Designing an antibody Fv against a Microscilla SiaC family protein

Our target is a SiaC family regulatory phosphoprotein domain-containing protein from Microscilla, possibly just one domain of it: MHLFIPQGDFSPAIYWDYTIIRLDIRGESTMENPQDFYAHLIDLLQPSLAANPCKKLELNLDLSYLNTGSQKSLYELFEFFIDQGLDAYINWWVDDAEDDYELQAIGDYTCDFPAFRVRVLQRA

We start from this antibody Fv: VH: QVQLLESGAVLARPGTSVKISCKASGFPITSYAIHWVKQRPGQGLEWIGGNNPKDGTAMYDPKFQGRVTITADTSTSTVFMELSSLRSEDTAVYYCARTRSPFLDYWGQGTLVTVSS VL: DIQMTQSPSSLSASVGDRVTITCKASQDVGIRLSWYQQKPEKAPKSLIYYADDLADGVPSRFSGSGSGTDYTLTISSLQPEDFATYYCLQKRNGRLTFGGGTKVEIK

Backbone model:
Amino acid sequence: MHLFIPQGDFSPAIYWDYTIIRLDIRGESTMENPQDFYAHLIDLLQPSLAANPCKKLELNLDLSYLNTGSQKSLYELFEFFIDQGLDAYINWWVDDAEDDYELQAIGDYTCDFPAFRVRVLQRA
Amino acid sequence: QVQLLESGAVLARPGTSVKISCKASGFPITSYAIHWVKQRPGQGLEWIGGNNPKDGTAMYDPKFQGRVTITADTSTSTVFMELSSLRSEDTAVYYCARTRSPFLDYWGQGTLVTVSS
Amino acid sequence: DIQMTQSPSSLSASVGDRVTITCKASQDVGIRLSWYQQKPEKAPKSLIYYADDLADGVPSRFSGSGSGTDYTLTISSLQPEDFATYYCLQKRNGRLTFGGGTKVEIK
Repeated sequence: MHLFIPQGDFSPAIYWDYTIIRLDIRGESTMENPQDFYAHLIDLLQPSLAANPCKKLELNLDLSYLNTGSQKSLYELFEFFIDQGLDAYINWWVDDAEDDYELQAIGDYTCDFPAFRVRVLQRA
Repeated sequence: QVQLLESGAVLARPGTSVKISCKASGFPITSYAIHWVKQRPGQGLEWIGGNNPKDGTAMYDPKFQGRVTITADTSTSTVFMELSSLRSEDTAVYYCARTRSPFLDYWGQGTLVTVSS
Repeated sequence: DIQMTQSPSSLSASVGDRVTITCKASQDVGIRLSWYQQKPEKAPKSLIYYADDLADGVPSRFSGSGSGTDYTLTISSLQPEDFATYYCLQKRNGRLTFGGGTKVEIK
């Protein structure tokens, strides 16, 4: 069973499968008020996580653009996973796995959340 | 409620060591890093180092590398900072603080260490 | 290593004044900047997260701004309880650097 939020003009698509505990966030995140979007996402995740004793999370991040507010919201989402006691396994998709800008941003999150396992994957 | 409670003030002689404790409540220390911050009298805040909550390793500012050891005991929910070869410039208040990445969100009350001959 | 240059080191101001404190980073730190207030013999208290977000319970007269390498803390109308020392903090590559601090004193 799953939840799907379709991509909007400025918001990413969300796929949430609470039977295997998998979250996909795909597209652009350039909303004027991304805090409301990601706070709503956290509210949707919370009942499924509370009902499921599984502590592993598969997270697929396929985000081509993140505005400043979305970067803040991604930190808050990761802190929510910490608060839930989750072991997160993150597939982070990039256009160019040798691009220093994309790698620097991912590296900051990796250093900030050393409990999570991060794998960088290149889009075809 | 998140709380960090530090051990009491210490009077120490030069050349000895001190070990300060930081007892955490309201969160698991296996999920959150604890950082240590030094403040000399009338001076600014200075980062010492912080632990990795999952593997027990630590990262230190180069100024303290070799003299500081940060450890954790998960059974007592306590993080420790040991400072060796004490000098007069080590007289300071030492704070522990919890990370809410990329910031410090909760602070201990501070531990005064006085180093005097 | 990222260096944080905070200015001024001290200032004198009156109640009701607008106060501006700056931090300059040696490298781009993006949203990875925070501000703290410290009163004598007390632990620091969080003011600003993510360069411009007020921490819980912080009055709206405090604001943060900036990006890249240049950041500003502003107190729009100084109150008696705002006489304190202020610090910026950055975190990159798991390492923290405080600014040198700005002591705000009553004139």

HC and LC mark the antibody's heavy and light chains, each numbered sequentially, and residues without a prefix belong to the target. Every structure and binding outcome here is a computed prediction, with nothing measured in the lab.

The site is largely helical. One stretch presents Lys72, Tyr75, Glu76, Glu79, Ile82 and Asp83, and another presents Gln104, Asp108 and Asp112, leading into a loop at Phe113, Pro114 and Ala115. So we have plenty of acid, a lysine and some hydrophobic surface. Each design is made from the best one so far, which we call the baseline, and compared with it.

Design 1. We change LC Tyr50, in CDR-L2, to Thr. The tyrosine lies against Lys72 and Tyr75 and hydrogen bonds to Glu76. The variant's predicted affinity is maintained, and the baseline stays. Threonine touches Lys72 and makes a backbone hydrogen bond to it, but reaches neither Tyr75 nor Glu76. Apparently those contacts are dispensable here, or the new bond compensates.

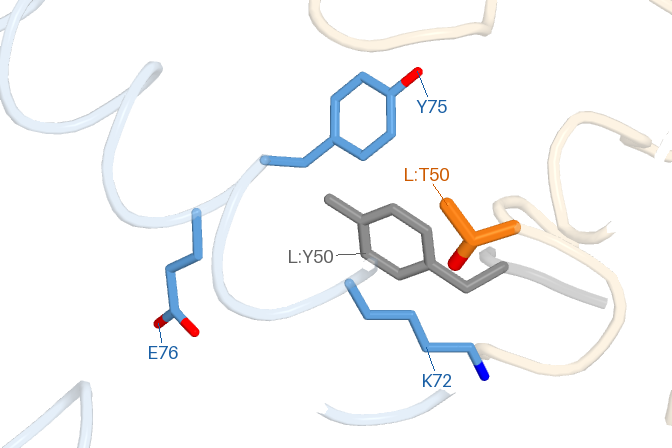
LC Tyr50 to Thr beside Lys72, Tyr75 and Glu76, with the old side chain gray, the new one orange and target residues blue. In every panel, a dashed line is a polar contact in that particular model; a bond that most other predictions lack is treated as absent in the text.

Design 2. At the same position, facing Lys72, Tyr75 and Glu76, we change LC Tyr50 to Leu. What this does, basically, is leave predicted binding as it was, so we keep tyrosine. Leucine rests on Lys72 and Tyr75, with a backbone hydrogen bond to Lys72. It seems this position can do without an aromatic ring.

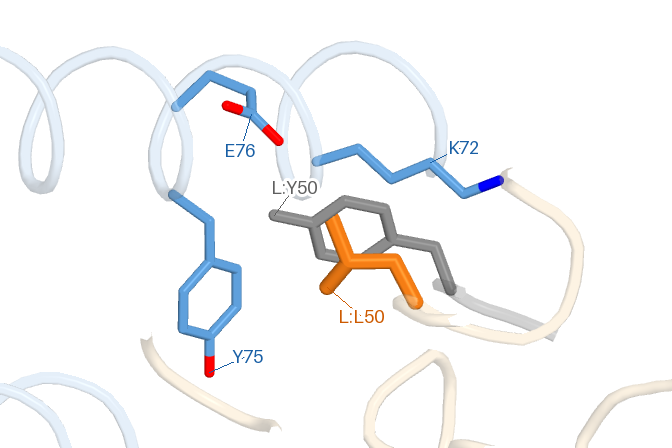
LC Tyr50 to Leu, with Lys72, Tyr75 and Glu76.

Design 3. Over in CDR-L3, we change LC Arg92 to Tyr. The arginine lies along Asp108 and forms a salt bridge with it. In the modelled complex this is an affinity-reducing change, and we drop it. Tyrosine instead contacts Gln104 and hydrogen bonds to it. That neutral pairing is probably a poor exchange for a positive charge held against an acid.

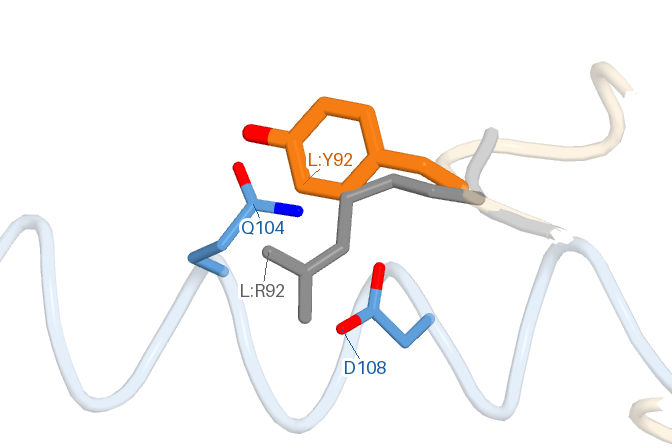
LC Arg92 to Tyr, with Gln104 and Asp108.

Design 4. We change LC Arg32, in CDR-L1, to His. This arginine hydrogen bonds to Tyr75, touches Asp108 and makes a salt bridge with Asp112. The model reports improved binding, and this becomes our baseline. Histidine gives up the salt bridge but keeps the other contacts and adds packing against Tyr75. A compact polar ring may simply fit better here.

The surroundings adjust too, which could contribute. LC Ile31 reaches Thr68, LC Asn93 bonds to the Gln104 backbone, and HC Ser101 moves its hydrogen bond from the backbone of Asp112 to the side chain. HC Tyr32 loses its bond to Asp83, and HC Asn52 eases away from Pro114.

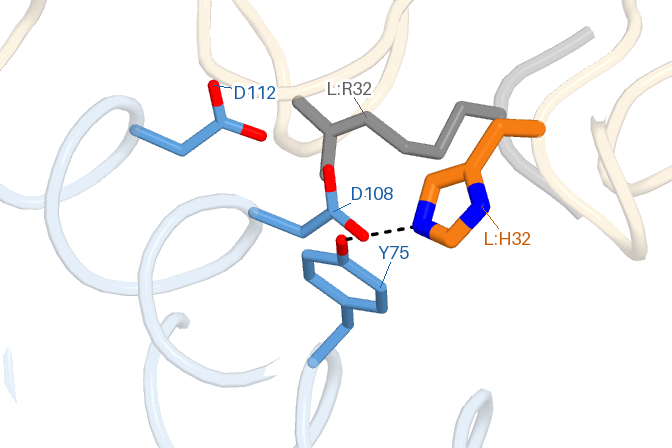
LC Arg32 to His, with Tyr75, Asp108 and Asp112.

Design 5. In CDR-H2, we change HC Asn52, which now only grazes Pro114, to Lys. The predicted difference in binding is essentially none, so asparagine stays. Lysine lies against Cys111 and Pro114, and HC Thr99 meets Asp112, but LC Asn93 loses its hydrogen bonds to Gln104 and Asp108. The gains and losses may cancel.

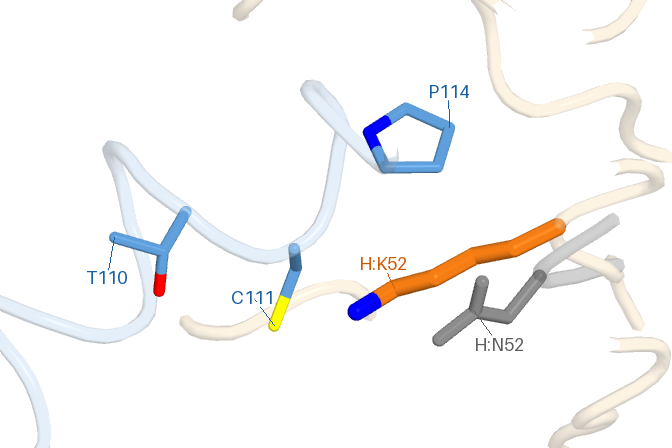
HC Asn52 to Lys, with Thr110, Cys111 and Pro114.

Design 6. We change HC Ser31, a CDR-H1 residue touching Ile82, to Tyr. By the model's reckoning, the variant is about as good a binder as the baseline, which we retain. The ring covers Ile82 and extends to Ala115. Extra contact at this edge of the site appears to be worth little.

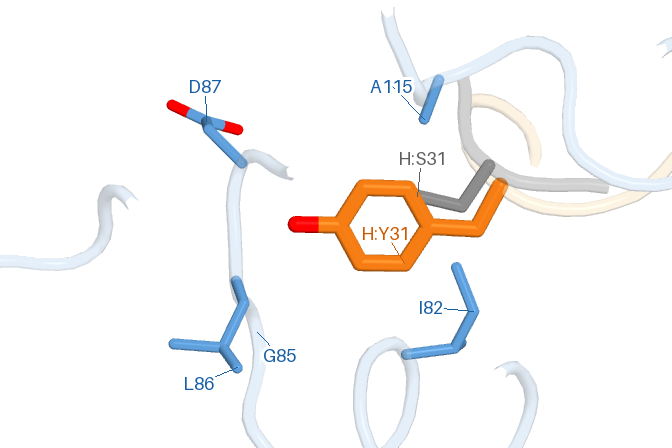
HC Ser31 to Tyr, with Ile82, Ala115 and nearby target residues.

Design 7. Now we change HC Lys54 to Ser. This CDR-H2 lysine rests on Pro114, with its positive charge close to that of Arg117. Predicted affinity holds steady, and so does the baseline. Serine keeps the Pro114 contact, hydrogen bonds to its backbone and removes the like-charge pairing. That sounds helpful, but perhaps a flexible lysine near solvent pays little penalty to begin with.

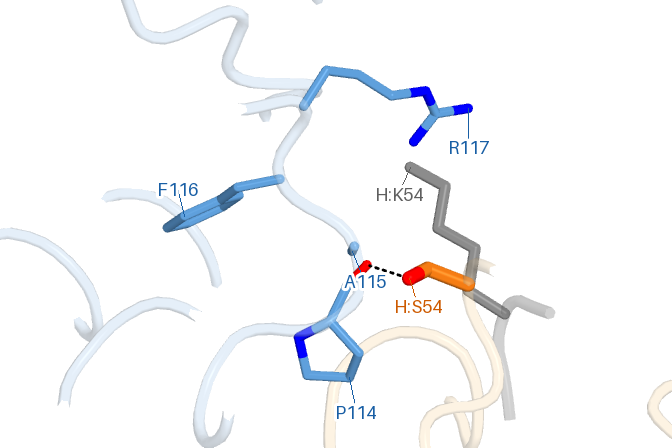
HC Lys54 to Ser, with Pro114, Ala115, Phe116 and Arg117.

Design 8. We return to LC Arg92, with its packing and salt bridge at Asp108, and change it to Lys. The effect is to reduce predicted binding, so arginine stays. Lysine still forms the salt bridge but no longer packs against Asp108. Taken with the tyrosine result, this suggests that charge alone is insufficient, and that arginine's broad, flat guanidinium group matters too.

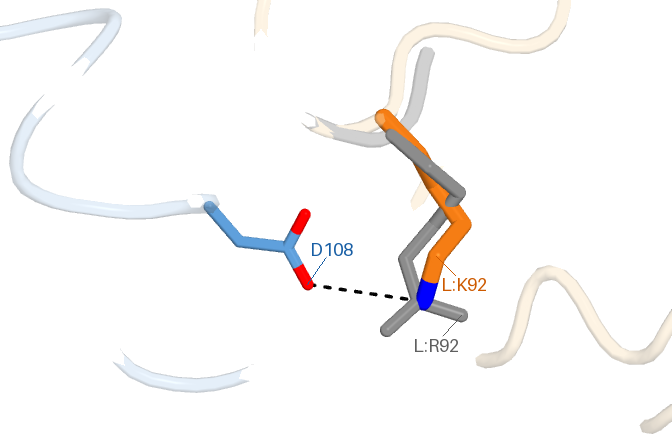
LC Arg92 to Lys, with Asp108.

Design 9. We change LC His32 to Phe. The histidine sits against Tyr75 and Asp108 and hydrogen bonds to Tyr75. This is a strongly affinity-reducing change in the model, and we keep histidine. Phenylalanine touches the same residues but cannot make the hydrogen bond. LC Ile31 also loses Tyr75, and HC Ser101 loses its bond to Asp112. Both arginine and histidine bond to Tyr75, so the likely requirement is a polar partner for its hydroxyl.

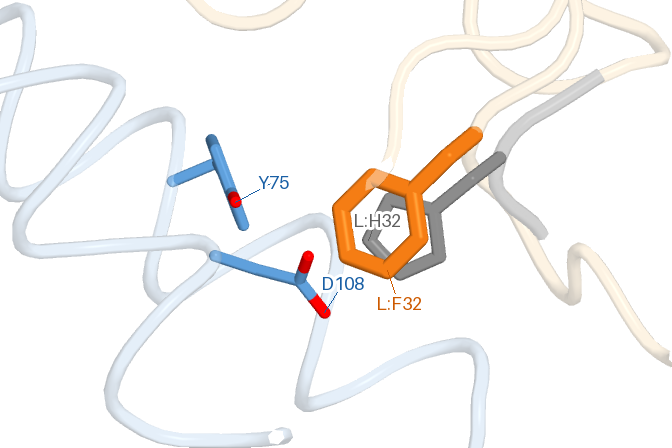
LC His32 to Phe, with Tyr75 and Asp108.

Design 10. In CDR-H1, we change HC Tyr32, which leans on Ile82, to Met. The model gives practically unaltered binding, and the baseline stands. Methionine finds no lasting contact with the target, and HC Ser31 comes off Ile82 as well. We can infer that this hydrophobic contact contributes little.

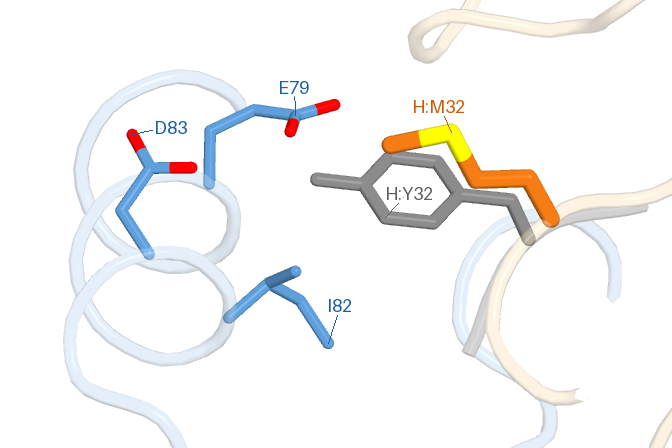
HC Tyr32 to Met, with Glu79, Ile82 and Asp83.

Design 11. We change LC Asp53 to Phe. This aspartate, like its CDR-L2 neighbor LC Asp52, forms a salt bridge with Lys72. The prediction is a decrease in binding, so we discard the change. Phenylalanine lies against Lys72 but cannot pair with its charge, which probably explains the loss. Further off, LC His32 gains a hydrogen bond to Asp108, while HC Ser101 loses its backbone bond to Glu79 and HC Pro102 leaves Tyr75.

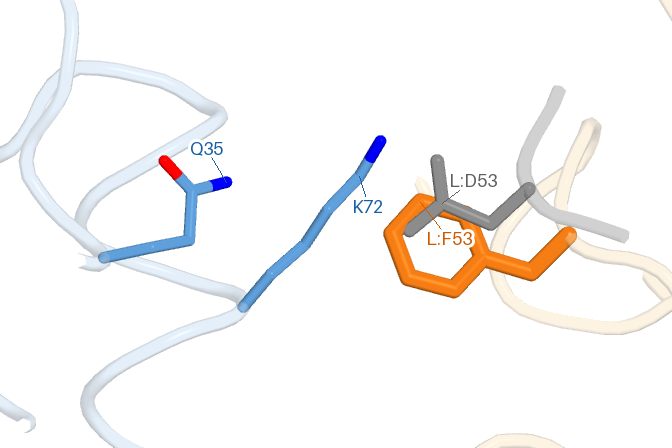
LC Asp53 to Phe, with Gln35 and Lys72.

Design 12. We change LC Lys91, the CDR-L3 salt-bridge partner of Asp112, to Gly. By the model's reckoning, this is a far weaker binder than the baseline, and lysine stays. Glycine hardly reaches Asp112. Other contacts reshuffle, including new hydrogen bonds from HC Tyr32 to Asp83 and LC His32 to Asp108, without making up the loss. The likely trouble is that Asp112 is left without a countercharge, though glycine may also loosen the loop.

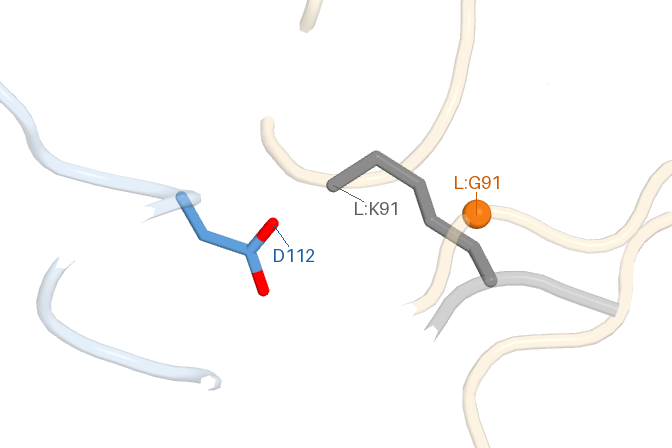
LC Lys91 to Gly, with Asp112.

Design 13. Back at the salt bridge with Lys72, we change LC Asp53 to Glu. Predicted affinity is maintained, and we stay with aspartate. Glutamate makes the same bridge despite its extra length. Set beside phenylalanine, it suggests that the negative charge counts for more than the exact reach.

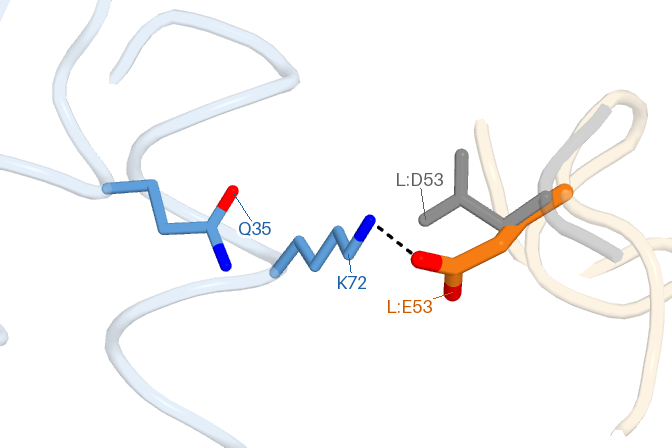
LC Asp53 to Glu, with Gln35 and Lys72.

Design 14. In CDR-H3, we change HC Ser101 to Val. The serine nestles against Tyr75, Asp112 and Phe113, hydrogen bonding to Asp112 and, through its backbone, to Glu79. What this does is lower predicted binding, so we keep serine. Valine preserves the packing but loses the hydrogen bonds, and HC Pro102 slips off Tyr75. A branched, nonpolar side chain seems ill suited to this spot between acids.

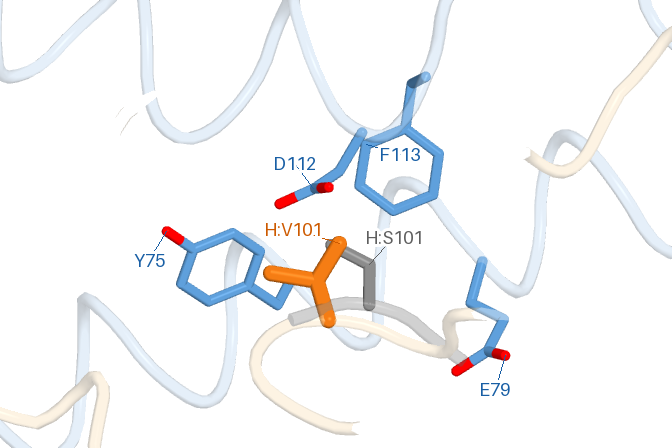
HC Ser101 to Val, with Tyr75, Glu79, Asp112 and Phe113.

Design 15. Next door, we change HC Pro102, which rests on Tyr75, to Ala. For the modelled complex this is an affinity-enhancing change, and it becomes the baseline. Alanine still touches Tyr75, so its own contacts don't explain the gain. Around it, HC Thr99 meets Asp112, and HC Ser101 lets go of Tyr75 and Asp112 while adding a hydrogen bond to Glu79. Removing proline's ring may free CDR-H3 to settle more favorably.

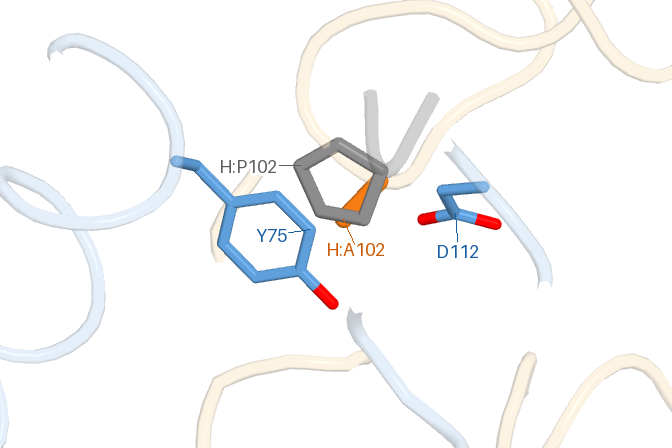
HC Pro102 to Ala, with Tyr75 and Asp112.

Design 16. We revisit HC Tyr32, still against Ile82, and change it to Arg. The model reports improved binding, and we carry the change forward. Arginine trades Ile82 for a salt bridge with Glu79. HC Arg100, which had been bridging to Glu79, now pairs with Glu76, and HC Ser101 regains Tyr75. Since methionine here made no difference, the benefit probably comes from the charge, which gives each glutamate its own arginine.

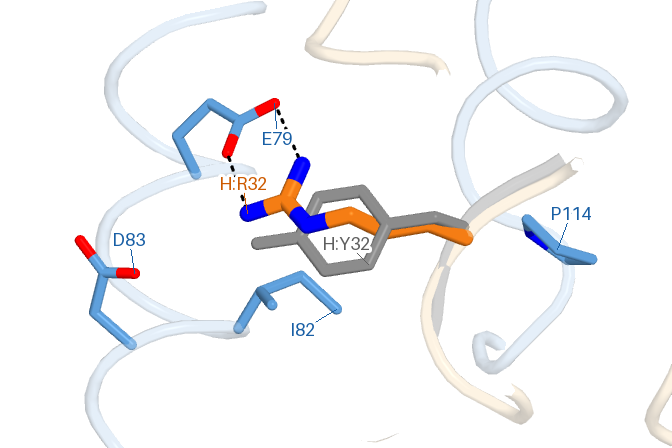
HC Tyr32 to Arg, with Glu79, Ile82, Asp83 and Pro114.

Design 17. We change LC Tyr50 to Phe. In this baseline the tyrosine lies against Lys72, Tyr75 and Glu76 and hydrogen bonds to Glu76. The predicted shift in binding is negligible, and tyrosine stays. Phenylalanine keeps Lys72 and Tyr75 but loses Glu76. As with threonine and leucine, the hydrogen bond to Glu76 looks optional.

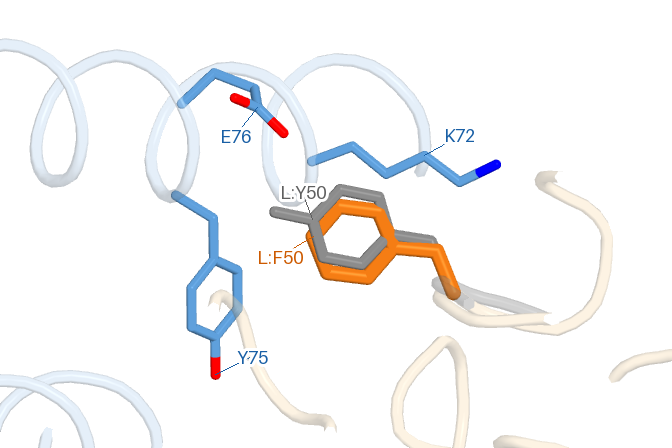
LC Tyr50 to Phe, with Lys72, Tyr75 and Glu76.

Our best, then, is design 16, which carries LC Arg32 to His, HC Pro102 to Ala and HC Tyr32 to Arg. It is predicted to bind far better than the starting antibody, and the model is confident in its interface.

Here is its sequence: VH: QVQLLESGAVLARPGTSVKISCKASGFPITSRAIHWVKQRPGQGLEWIGGNNPKDGTAMYDPKFQGRVTITADTSTSTVFMELSSLRSEDTAVYYCARTRSAFLDYWGQGTLVTVSS VL: DIQMTQSPSSLSASVGDRVTITCKASQDVGIHLSWYQQKPEKAPKSLIYYADDLADGVPSRFSGSGSGTDYTLTISSLQPEDFATYYCLQKRNGRLTFGGGTKVEIK

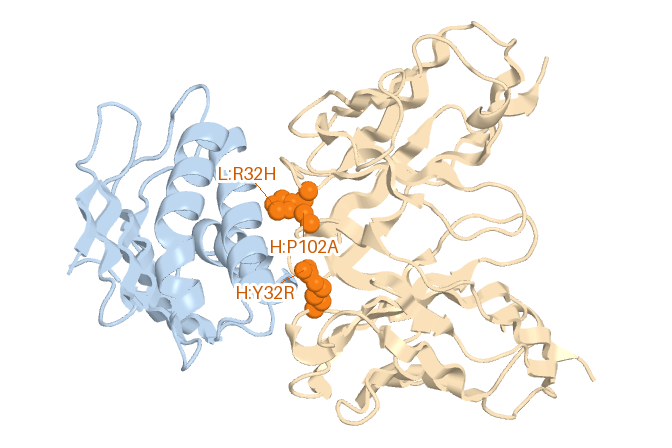
The whole final complex, with the target pale blue, the antibody pale orange and side chains that differ from the start as orange spheres.

So what does this target want? The predictions favor matching its charges along the helices: lysine at LC 91 for Asp112, arginine specifically at LC 92 for Asp108, and arginine at HC 32 for Glu79, alongside HC Arg100 at Glu76. Lys72 calls for an acid at LC 53, either aspartate or glutamate, next to LC Asp52. Around Tyr75, the predictions favor a hydrogen-bonding side chain at LC 32, with histidine the best tried, and small residues in CDR-H3: serine at HC 101 and alanine at HC 102.

They argue against removing the charge at LC 53, 91 or 92, and against putting purely hydrophobic side chains at LC 32 or HC 101, even when the packing survives. LC 50 and HC 31, 52 and 54 tolerate the changes tried, but extra contact around Ile82 and the Pro114 loop brings no predicted gain.